Tuning a minibinder against an Exiguobacterium protein

How does a small protein grip a surface that mixes oily side chains, charged groups and exposed backbone? Nonpolar patches benefit from being covered, but each polar group that loses its water needs a new partner. That is the problem at this site, made mostly of loops and helix, on the pyridoxamine 5'-phosphate oxidase putative domain-containing protein from Exiguobacterium.

The target sequence is: MANKVEHRLSEQQMKALTDLPLVFLITHDQSKSWPITHAISWVYAKDETTIRFAIEADSLLVKTLADHPVFTLIFFADQSTYSLTCTDVAAWETTARLPLKVALYEGQIKEVRDILFYGAAVSDRPRVYKTYDEAAAMQLDQQIQDILKG

The starting minibinder, 91 residues long, is: GKDLKEELRDFIEKKLNASEEEIEKLVDIADDAFEKEEDDEEIAEYVAEGLNELGVDKLIGYFVLQFLFPGLGPKKFGVDPKKKKLIRKKQ

The two are predicted to dock like this:
Amino acid sequence: MANKVEHRLSEQQMKALTDLPLVFLITHDQSKSWPITHAISWVYAKDETTIRFAIEADSLLVKTLADHPVFTLIFFADQSTYSLTCTDVAAWETTARLPLKVALYEGQIKEVRDILFYGAAVSDRPRVYKTYDEAAAMQLDQQIQDILKG
Amino acid sequence: GKDLKEELRDFIEKKLNASEEEIEKLVDIADDAFEKEEDDEEIAEYVAEGLNELGVDKLIGYFVLQFLFPGLGPKKFGVDPKKKKLIRKKQ
Repeated sequence: MANKVEHRLSEQQMKALTDLPLVFLITHDQSKSWPITHAISWVYAKDETTIRFAIEADSLLVKTLADHPVFTLIFFADQSTYSLTCTDVAAWETTARLPLKVALYEGQIKEVRDILFYGAAVSDRPRVYKTYDEAAAMQLDQQIQDILKG
Repeated sequence: GKDLKEELRDFIEKKLNASEEEIEKLVDIADDAFEKEEDDEEIAEYVAEGLNELGVDKLIGYFVLQFLFPGLGPKKFGVDPKKKKLIRKKQ
């Protein structure tokens, strides 16, 4: 049983979080008795213990994270599926100019777990493409990546 | 509901980083465009030309255009990265 609890990302896990992958964000809204989930791609591993992400500024997650600054993120790496949980989640600001209003978050990793059944492996990762103008999408994604890396 | 001008203003204020001066100009272009008795693609071209003339950020302009004409989609209009402006795409 390889269900170890780690407290930092491996190099391969960090690499898997570099190119705007599809990931799933799980949070707690105190007004509900069930978890709240989102799929996002504007995510970046700043280092082995620090996760950053961006969302639209009018997202309901802004209030949810202000009230309870913890999230779990599910991502694919190493032909497997991992969860990581971040605490001390804080909003931060950029001076960079963006065409969209975004909210930026940074969290500290407490746990990383391989959550796939030990007898299974992920054959293919889901890929996301943008449905709006390709040039516009590439430019916006690059601006967000630059901000998250800073 | 809201009329189109109010819906556009609300969209820009909530989603885009545009100045109040830019918002007023964007709303004015949309208002003028929808007085025209043309099909949506021709009206959208008029809007795109007006947005280019204003010199607003091309991504702001693109998302305004997509808000106003969601049925036209990325096959009809986009951004020209070399000229840094909105364009009508060839079929």

All structures and binding effects described here are computed predictions, and none is measured.

In the starting model, binder K15 forms salt bridges with target E56 and D58, while binder N17 hydrogen bonds to the target loop around P99. From the binder's fourth helix, L59, I60, Y62 and F63 cover a patch that includes target P99, L100, Y132, A136 and L140. Each mutant is made from the running best, initially this design, and compared with it. Mutated positions always belong to the binder.

How does binding shift, if at all, with L to N at position 16, V to R at position 79 and K to G at position 89?

Result: Predicted binding shifts downward. Originally, L16 grazes target P99, L100 and K101, the V79 backbone hydrogen bonds to target D133, and K89 forms a salt bridge with that same aspartate. Glycine cannot supply the bridge, but the mutant has no reliable bound model, and the blame cannot be divided among the three mutations.

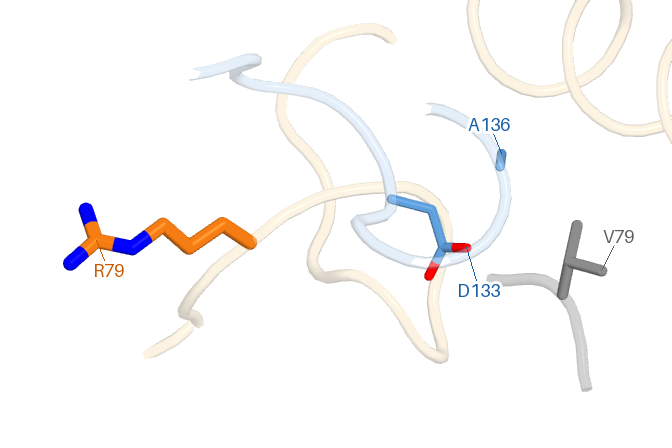
V to R at position 79 is laid onto the earlier pose, with the old side chain gray, the new one orange, and target D133 and A136 blue. These views use one predicted model apiece and draw its polar contacts as dashes; the description keeps to bonds found in a majority of the models.

What effect does L to A at position 16 have on affinity?

Result: Predicted affinity decreases. This loop leucine only brushes target P99 through K101, and the alanine mutant cannot be placed with confidence. Leucine's bulk may instead support the binder's own loop, positioning its neighbors K15 and N17.

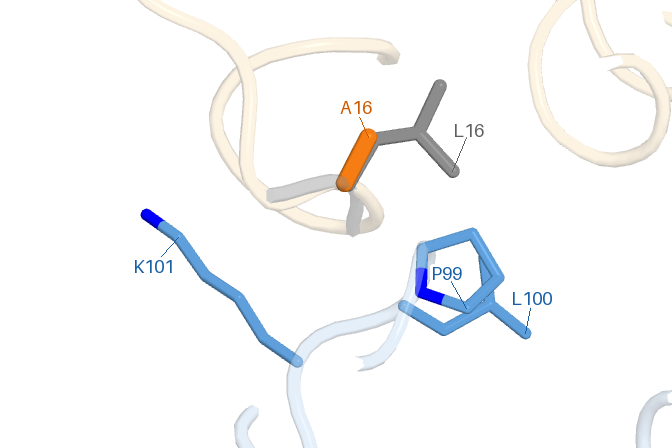
L to A at position 16 is shown beside target P99, L100 and K101.

Is N to F at position 17 worth pursuing for binding?

Result: No, it is predicted to bind worse. From its loop, N17 hydrogen bonds to the backbone of target L98 and L100, pairs its own backbone with that of P99, and rests against K101. Phenylalanine has no amide to serve those backbone groups, which may be why no convincing complex emerges.

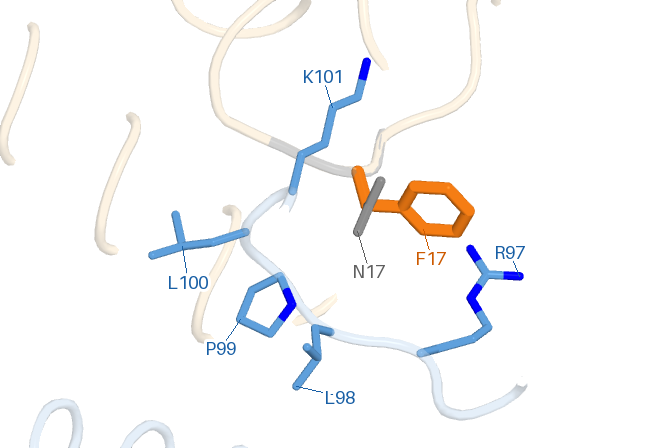
N to F at position 17 is shown with target R97 through K101.

Is the mutant with D to W at position 57 predicted to bind more strongly?

Result: No, it is predicted to bind more weakly. D57 sits in a loop with only glancing contact to target P99, and the mutant's placement is uncertain. A large ring might crowd the loop, but so slight a contact does not explain the loss.

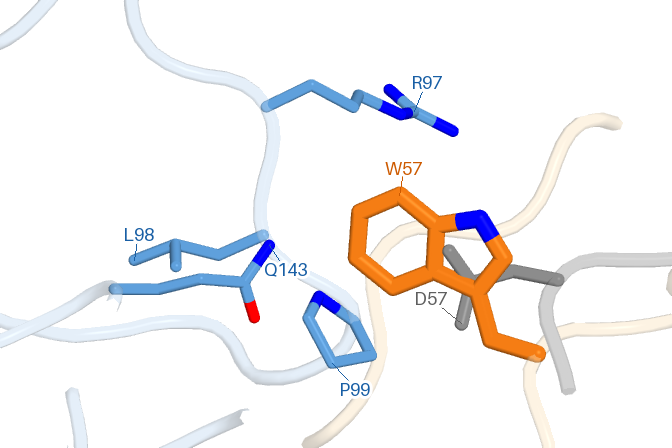
D to W at position 57 is shown near target R97, L98, P99 and Q143.

Does L to V at position 16 cost anything in binding?

Result: Yes, predicted binding falls, and no dependable pose remains. Valine is nonpolar like the leucine that skims the target's P99 loop, but it is shorter and branches nearer the backbone. Taken with alanine, this suggests that leucine's length and shape matter.

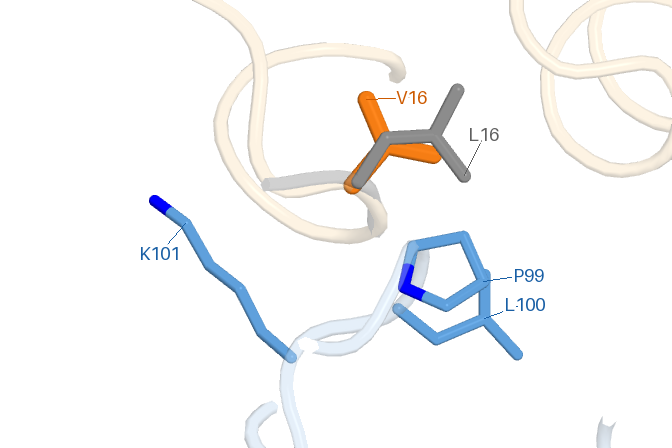
L to V at position 16 is shown beside target P99, L100 and K101.

Which way does binding move, if at all, with E to S at position 38?

Result: Predicted binding stays about level. Neither side chain at this loop position keeps contact with the target, so the charge seems dispensable. The starting design remains the running best.

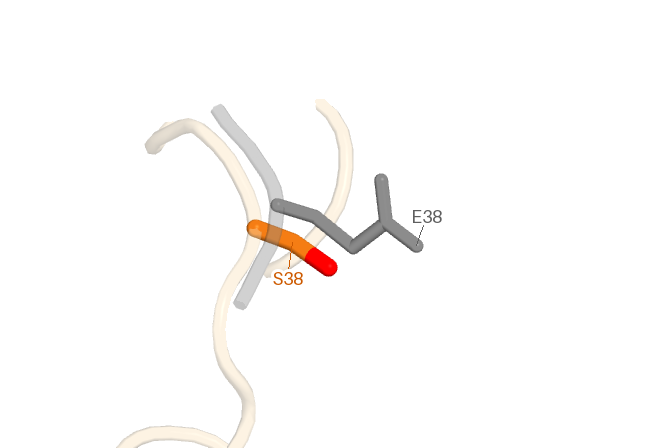
E to S at position 38 is shown with no target residue close enough to draw.

How does V to A at position 47 affect affinity?

Result: Predicted affinity increases, and A47 joins the running best. The position lies in the third helix, where neither residue steadily touches the target, so contacts offer no explanation. Alanine favors helices more than valine does and may help the binder hold its shape.

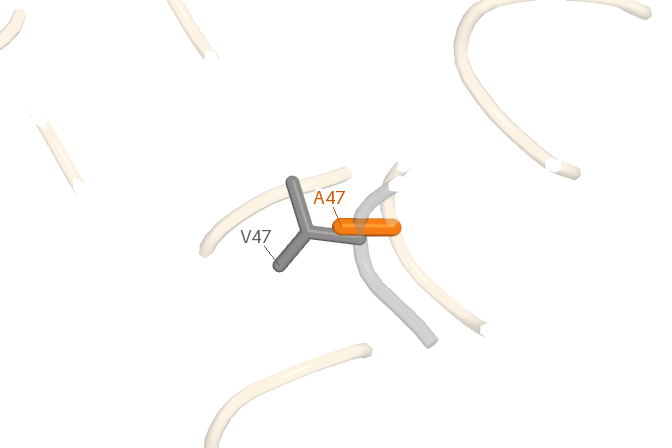
V to A at position 47 is shown with no target residue in drawing range.

Is the combination of L to D at position 16, D to W at position 57 and P to Y at position 74 worth pursuing?

Result: No, it is predicted to bind far worse. In the running best, L16 and D57 lightly touch the target's P99 loop, and P74, also in a loop, lies against target Y132. The mutant gives no trustworthy pose. W57 is already unfavorable alone, and a charge at 16 plausibly adds trouble, but their shares and that of Y74 are unknown.

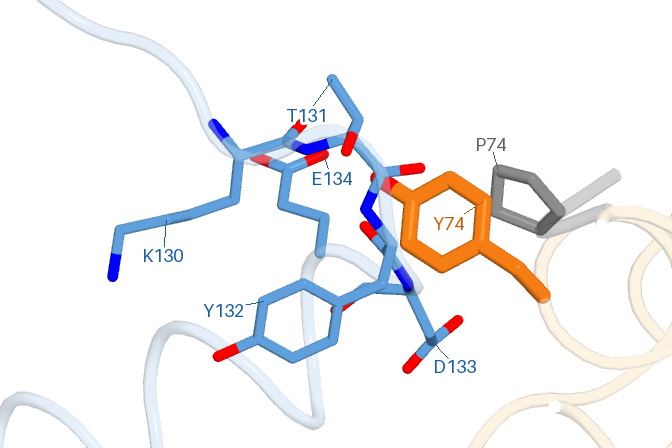
P to Y at position 74 is laid onto the earlier pose beside target K130 through E134.

Is F to M at position 63 expected to strengthen binding?

Result: No, predicted binding is far weaker. F63 reaches from the fourth helix to target L100, Y132 and L140, whereas the methionine mutant finds no assured fit. Since both residues are nonpolar, this patch probably needs the broad, rigid face of the ring.

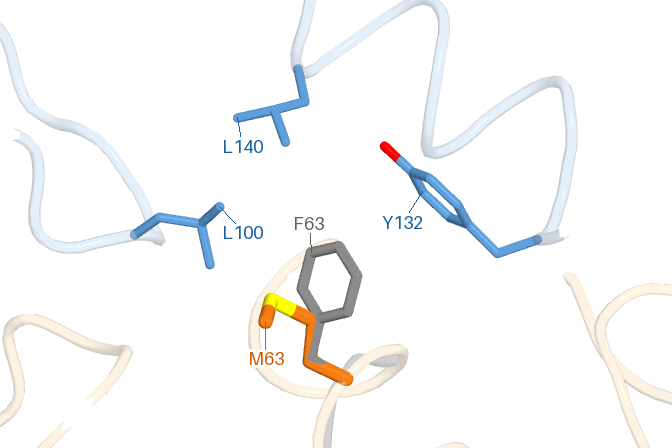
F to M at position 63 is laid onto the earlier pose among target L100, Y132 and L140.

Does K to F at position 58 cost any binding?

Result: No, it brings a large predicted gain, and F58 is carried forward. This fourth-helix lysine hydrogen bonds to target Q139 in the starting model but has no lasting contact in the running best. Phenylalanine merely grazes Q139, yet binder V79 now packs against target A135, and binder P81 against Q139. The benefit may therefore come indirectly, from better seating on the target helix.

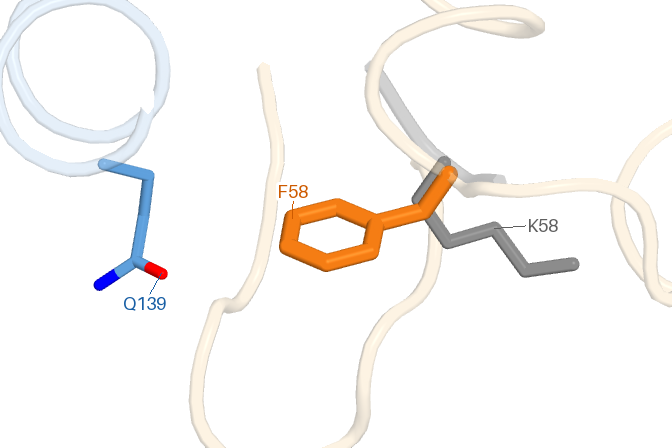
K to F at position 58 is shown beside target Q139.

How does binding shift, if at all, with Q to L at position 66?

Result: There is no clear predicted shift, so the mutation is set aside. Glutamine at this fourth-helix position has no steady partner, while leucine meets target Y132, and binder K89 adds packing against target D133. Extra contacts do not necessarily make a better design.

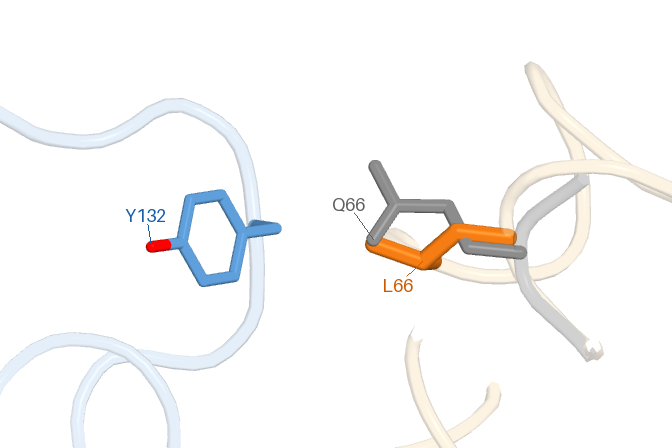
Q to L at position 66 is shown beside target Y132.

What happens to affinity with N to Q at position 17, Y to R at position 62 and P to H at position 81?

Result: Predicted affinity decreases sharply, leaving no credible pose. Glutamine may be too long for the bonds N17 makes to the target backbone. Arginine replaces a ring that lies against target Y132, D133 and A136, and histidine replaces a loop proline resting on target A135 and Q139. Any of these could contribute.

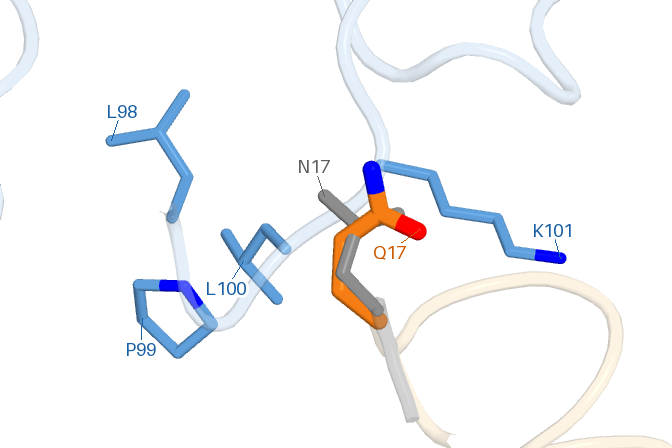
N to Q at position 17 is shown with target L98 through K101.

Is a mutant with I to V at position 60, Y to M at position 62 and P to E at position 74 worth pursuing?

Result: No, it is predicted to bind worse. V60 preserves the contact with target P99. M62 still touches target D133 but loses tyrosine's hydrogen bond to that residue's backbone and its packing with Y132 and A136. E74 meets target T131 instead of Y132. Uncovering Y132 is a plausible cause, though no single mutation is isolated.

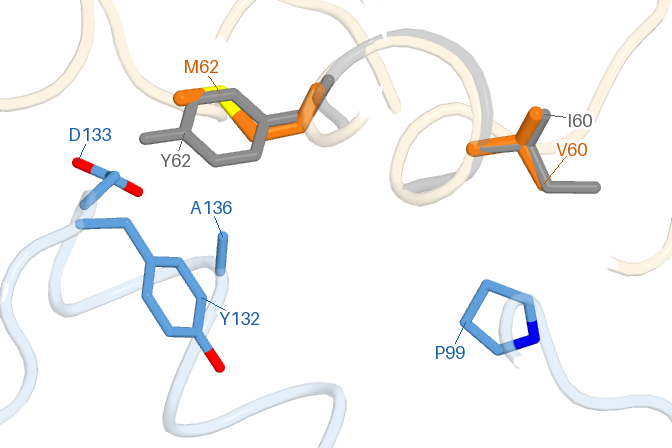
Y to M at position 62 and I to V at position 60 are shown with target P99, Y132, D133 and A136.

Are F to Y at position 63, Q to W at position 66 and G to Y at position 78 together predicted to strengthen binding?

Result: No, predicted binding is much weaker. Y63 keeps target L100 and Y132 and adds a hydrogen bond to Y132, but loses L140. W66 finds no steady partner, and Y78, like the strand glycine it replaces, only skims target D133. Binder P81 also loses target Q139, and binder K89 its salt bridge to D133. A hydroxyl may suit the oily patch poorly, although the other two large rings could share the blame.

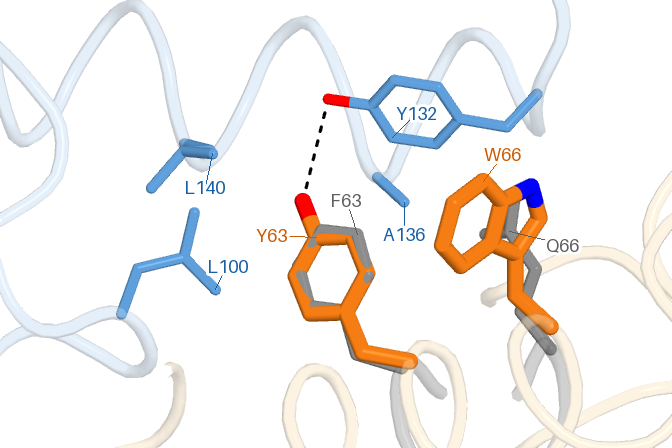
F to Y at position 63 and Q to W at position 66 are shown with target L100, Y132, A136 and L140.

Does G to V at position 73 cost anything in binding?

Result: No, predicted binding holds, and the running best is unchanged. Neither loop residue has a stable target contact. Neighboring P74 loses its packing against target Y132, suggesting that this contact alone matters little.

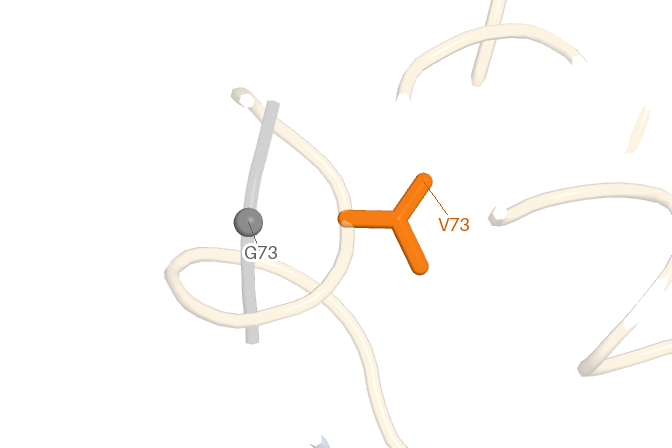
G to V at position 73 is shown with no target residue near enough to draw.

How does binding move, if at all, with E to R at position 13, Q to L at position 66 and G to V at position 73?

Result: Predicted binding shifts upward, and all three enter the running best. R13, in the first helix, keeps glutamate's backbone hydrogen bond to target K101, L66 gains target Y132, and V73 has no steady contact. Binder K14 and K89 add packing against target D58 and D133, respectively. A positive charge may suit the helix that faces target E56 and D58. L66 and V73 are each neutral alone, but R13 is untested alone, so the gain may need the combination.

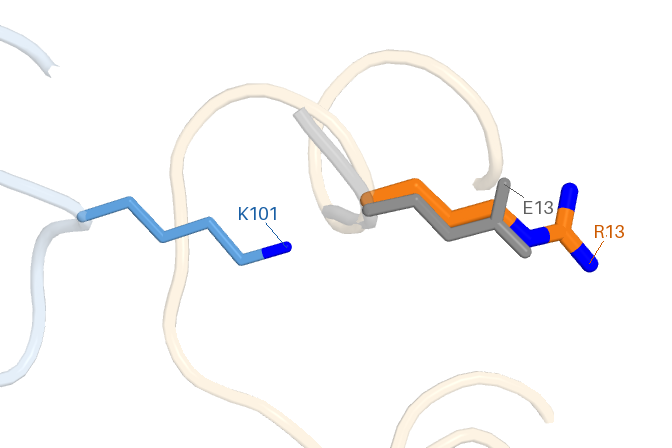
E to R at position 13 is shown beside target K101.

What effect does K to R at position 14 have on affinity?

Result: There is no discernible effect on predicted affinity, and K14 stays. Both first-helix side chains form a salt bridge with target D58, although arginine loses lysine's packing there. The charge seems to matter more than the shape that carries it.

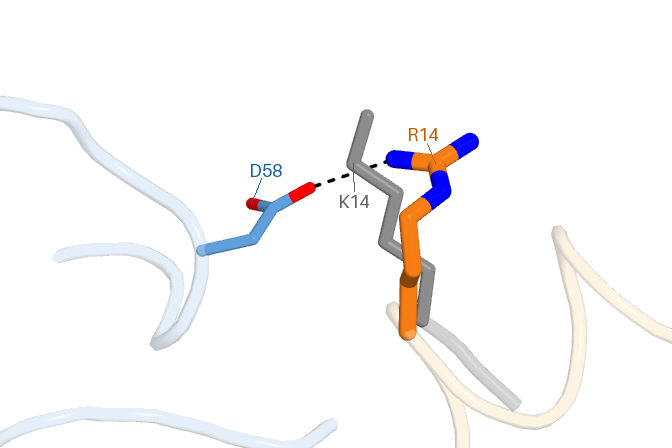
K to R at position 14 is shown beside target D58.

The best design overall carries R13, A47, F58, L66 and V73. It is predicted to bind far better than the start, with a confidently modelled interface.

Its sequence is: GKDLKEELRDFIRKKLNASEEEIEKLVDIADDAFEKEEDDEEIAEYAAEGLNELGVDFLIGYFVLLFLFPGLVPKKFGVDPKKKKLIRKKQ

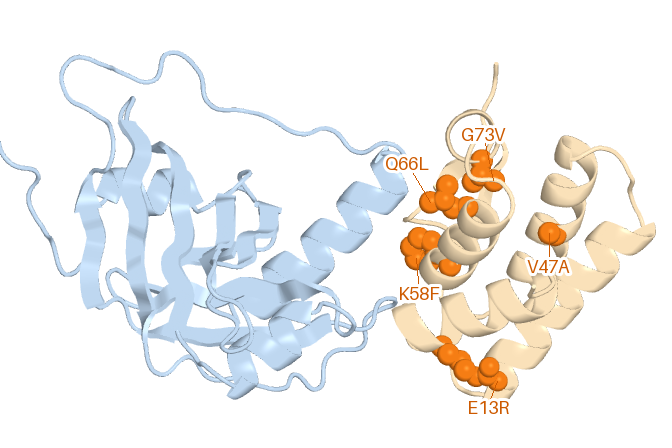
The whole complex shows the target in pale blue and the binder in pale orange, with side chains that differ from the start as orange spheres.

What, then, does this target want? The predictions favor a nonpolar face on the binder's fourth helix, with L59 and I60 against target P99, phenylalanine at 63 among target L100, Y132 and L140, and tyrosine at 62 covering target Y132 while bonding to the backbone of D133. Beside that face they favor asparagine at 17 to satisfy the target's loop backbone, leucine at 16, and positive side chains at 14 and 15 opposite target D58. Binder V79, P81 and K89 complete the interface from target D133 to Q139.

The predictions also favor phenylalanine at 58 and alanine at 47, despite little or no direct contact, and R13, L66 and V73 as a set. They disfavor shortening L16, putting a ring in place of N17 or D57, and trading F63 for a flexible chain. Replacing Y62 or adding a hydroxyl at 63 also looks unfavorable, though that evidence comes only from combined mutations.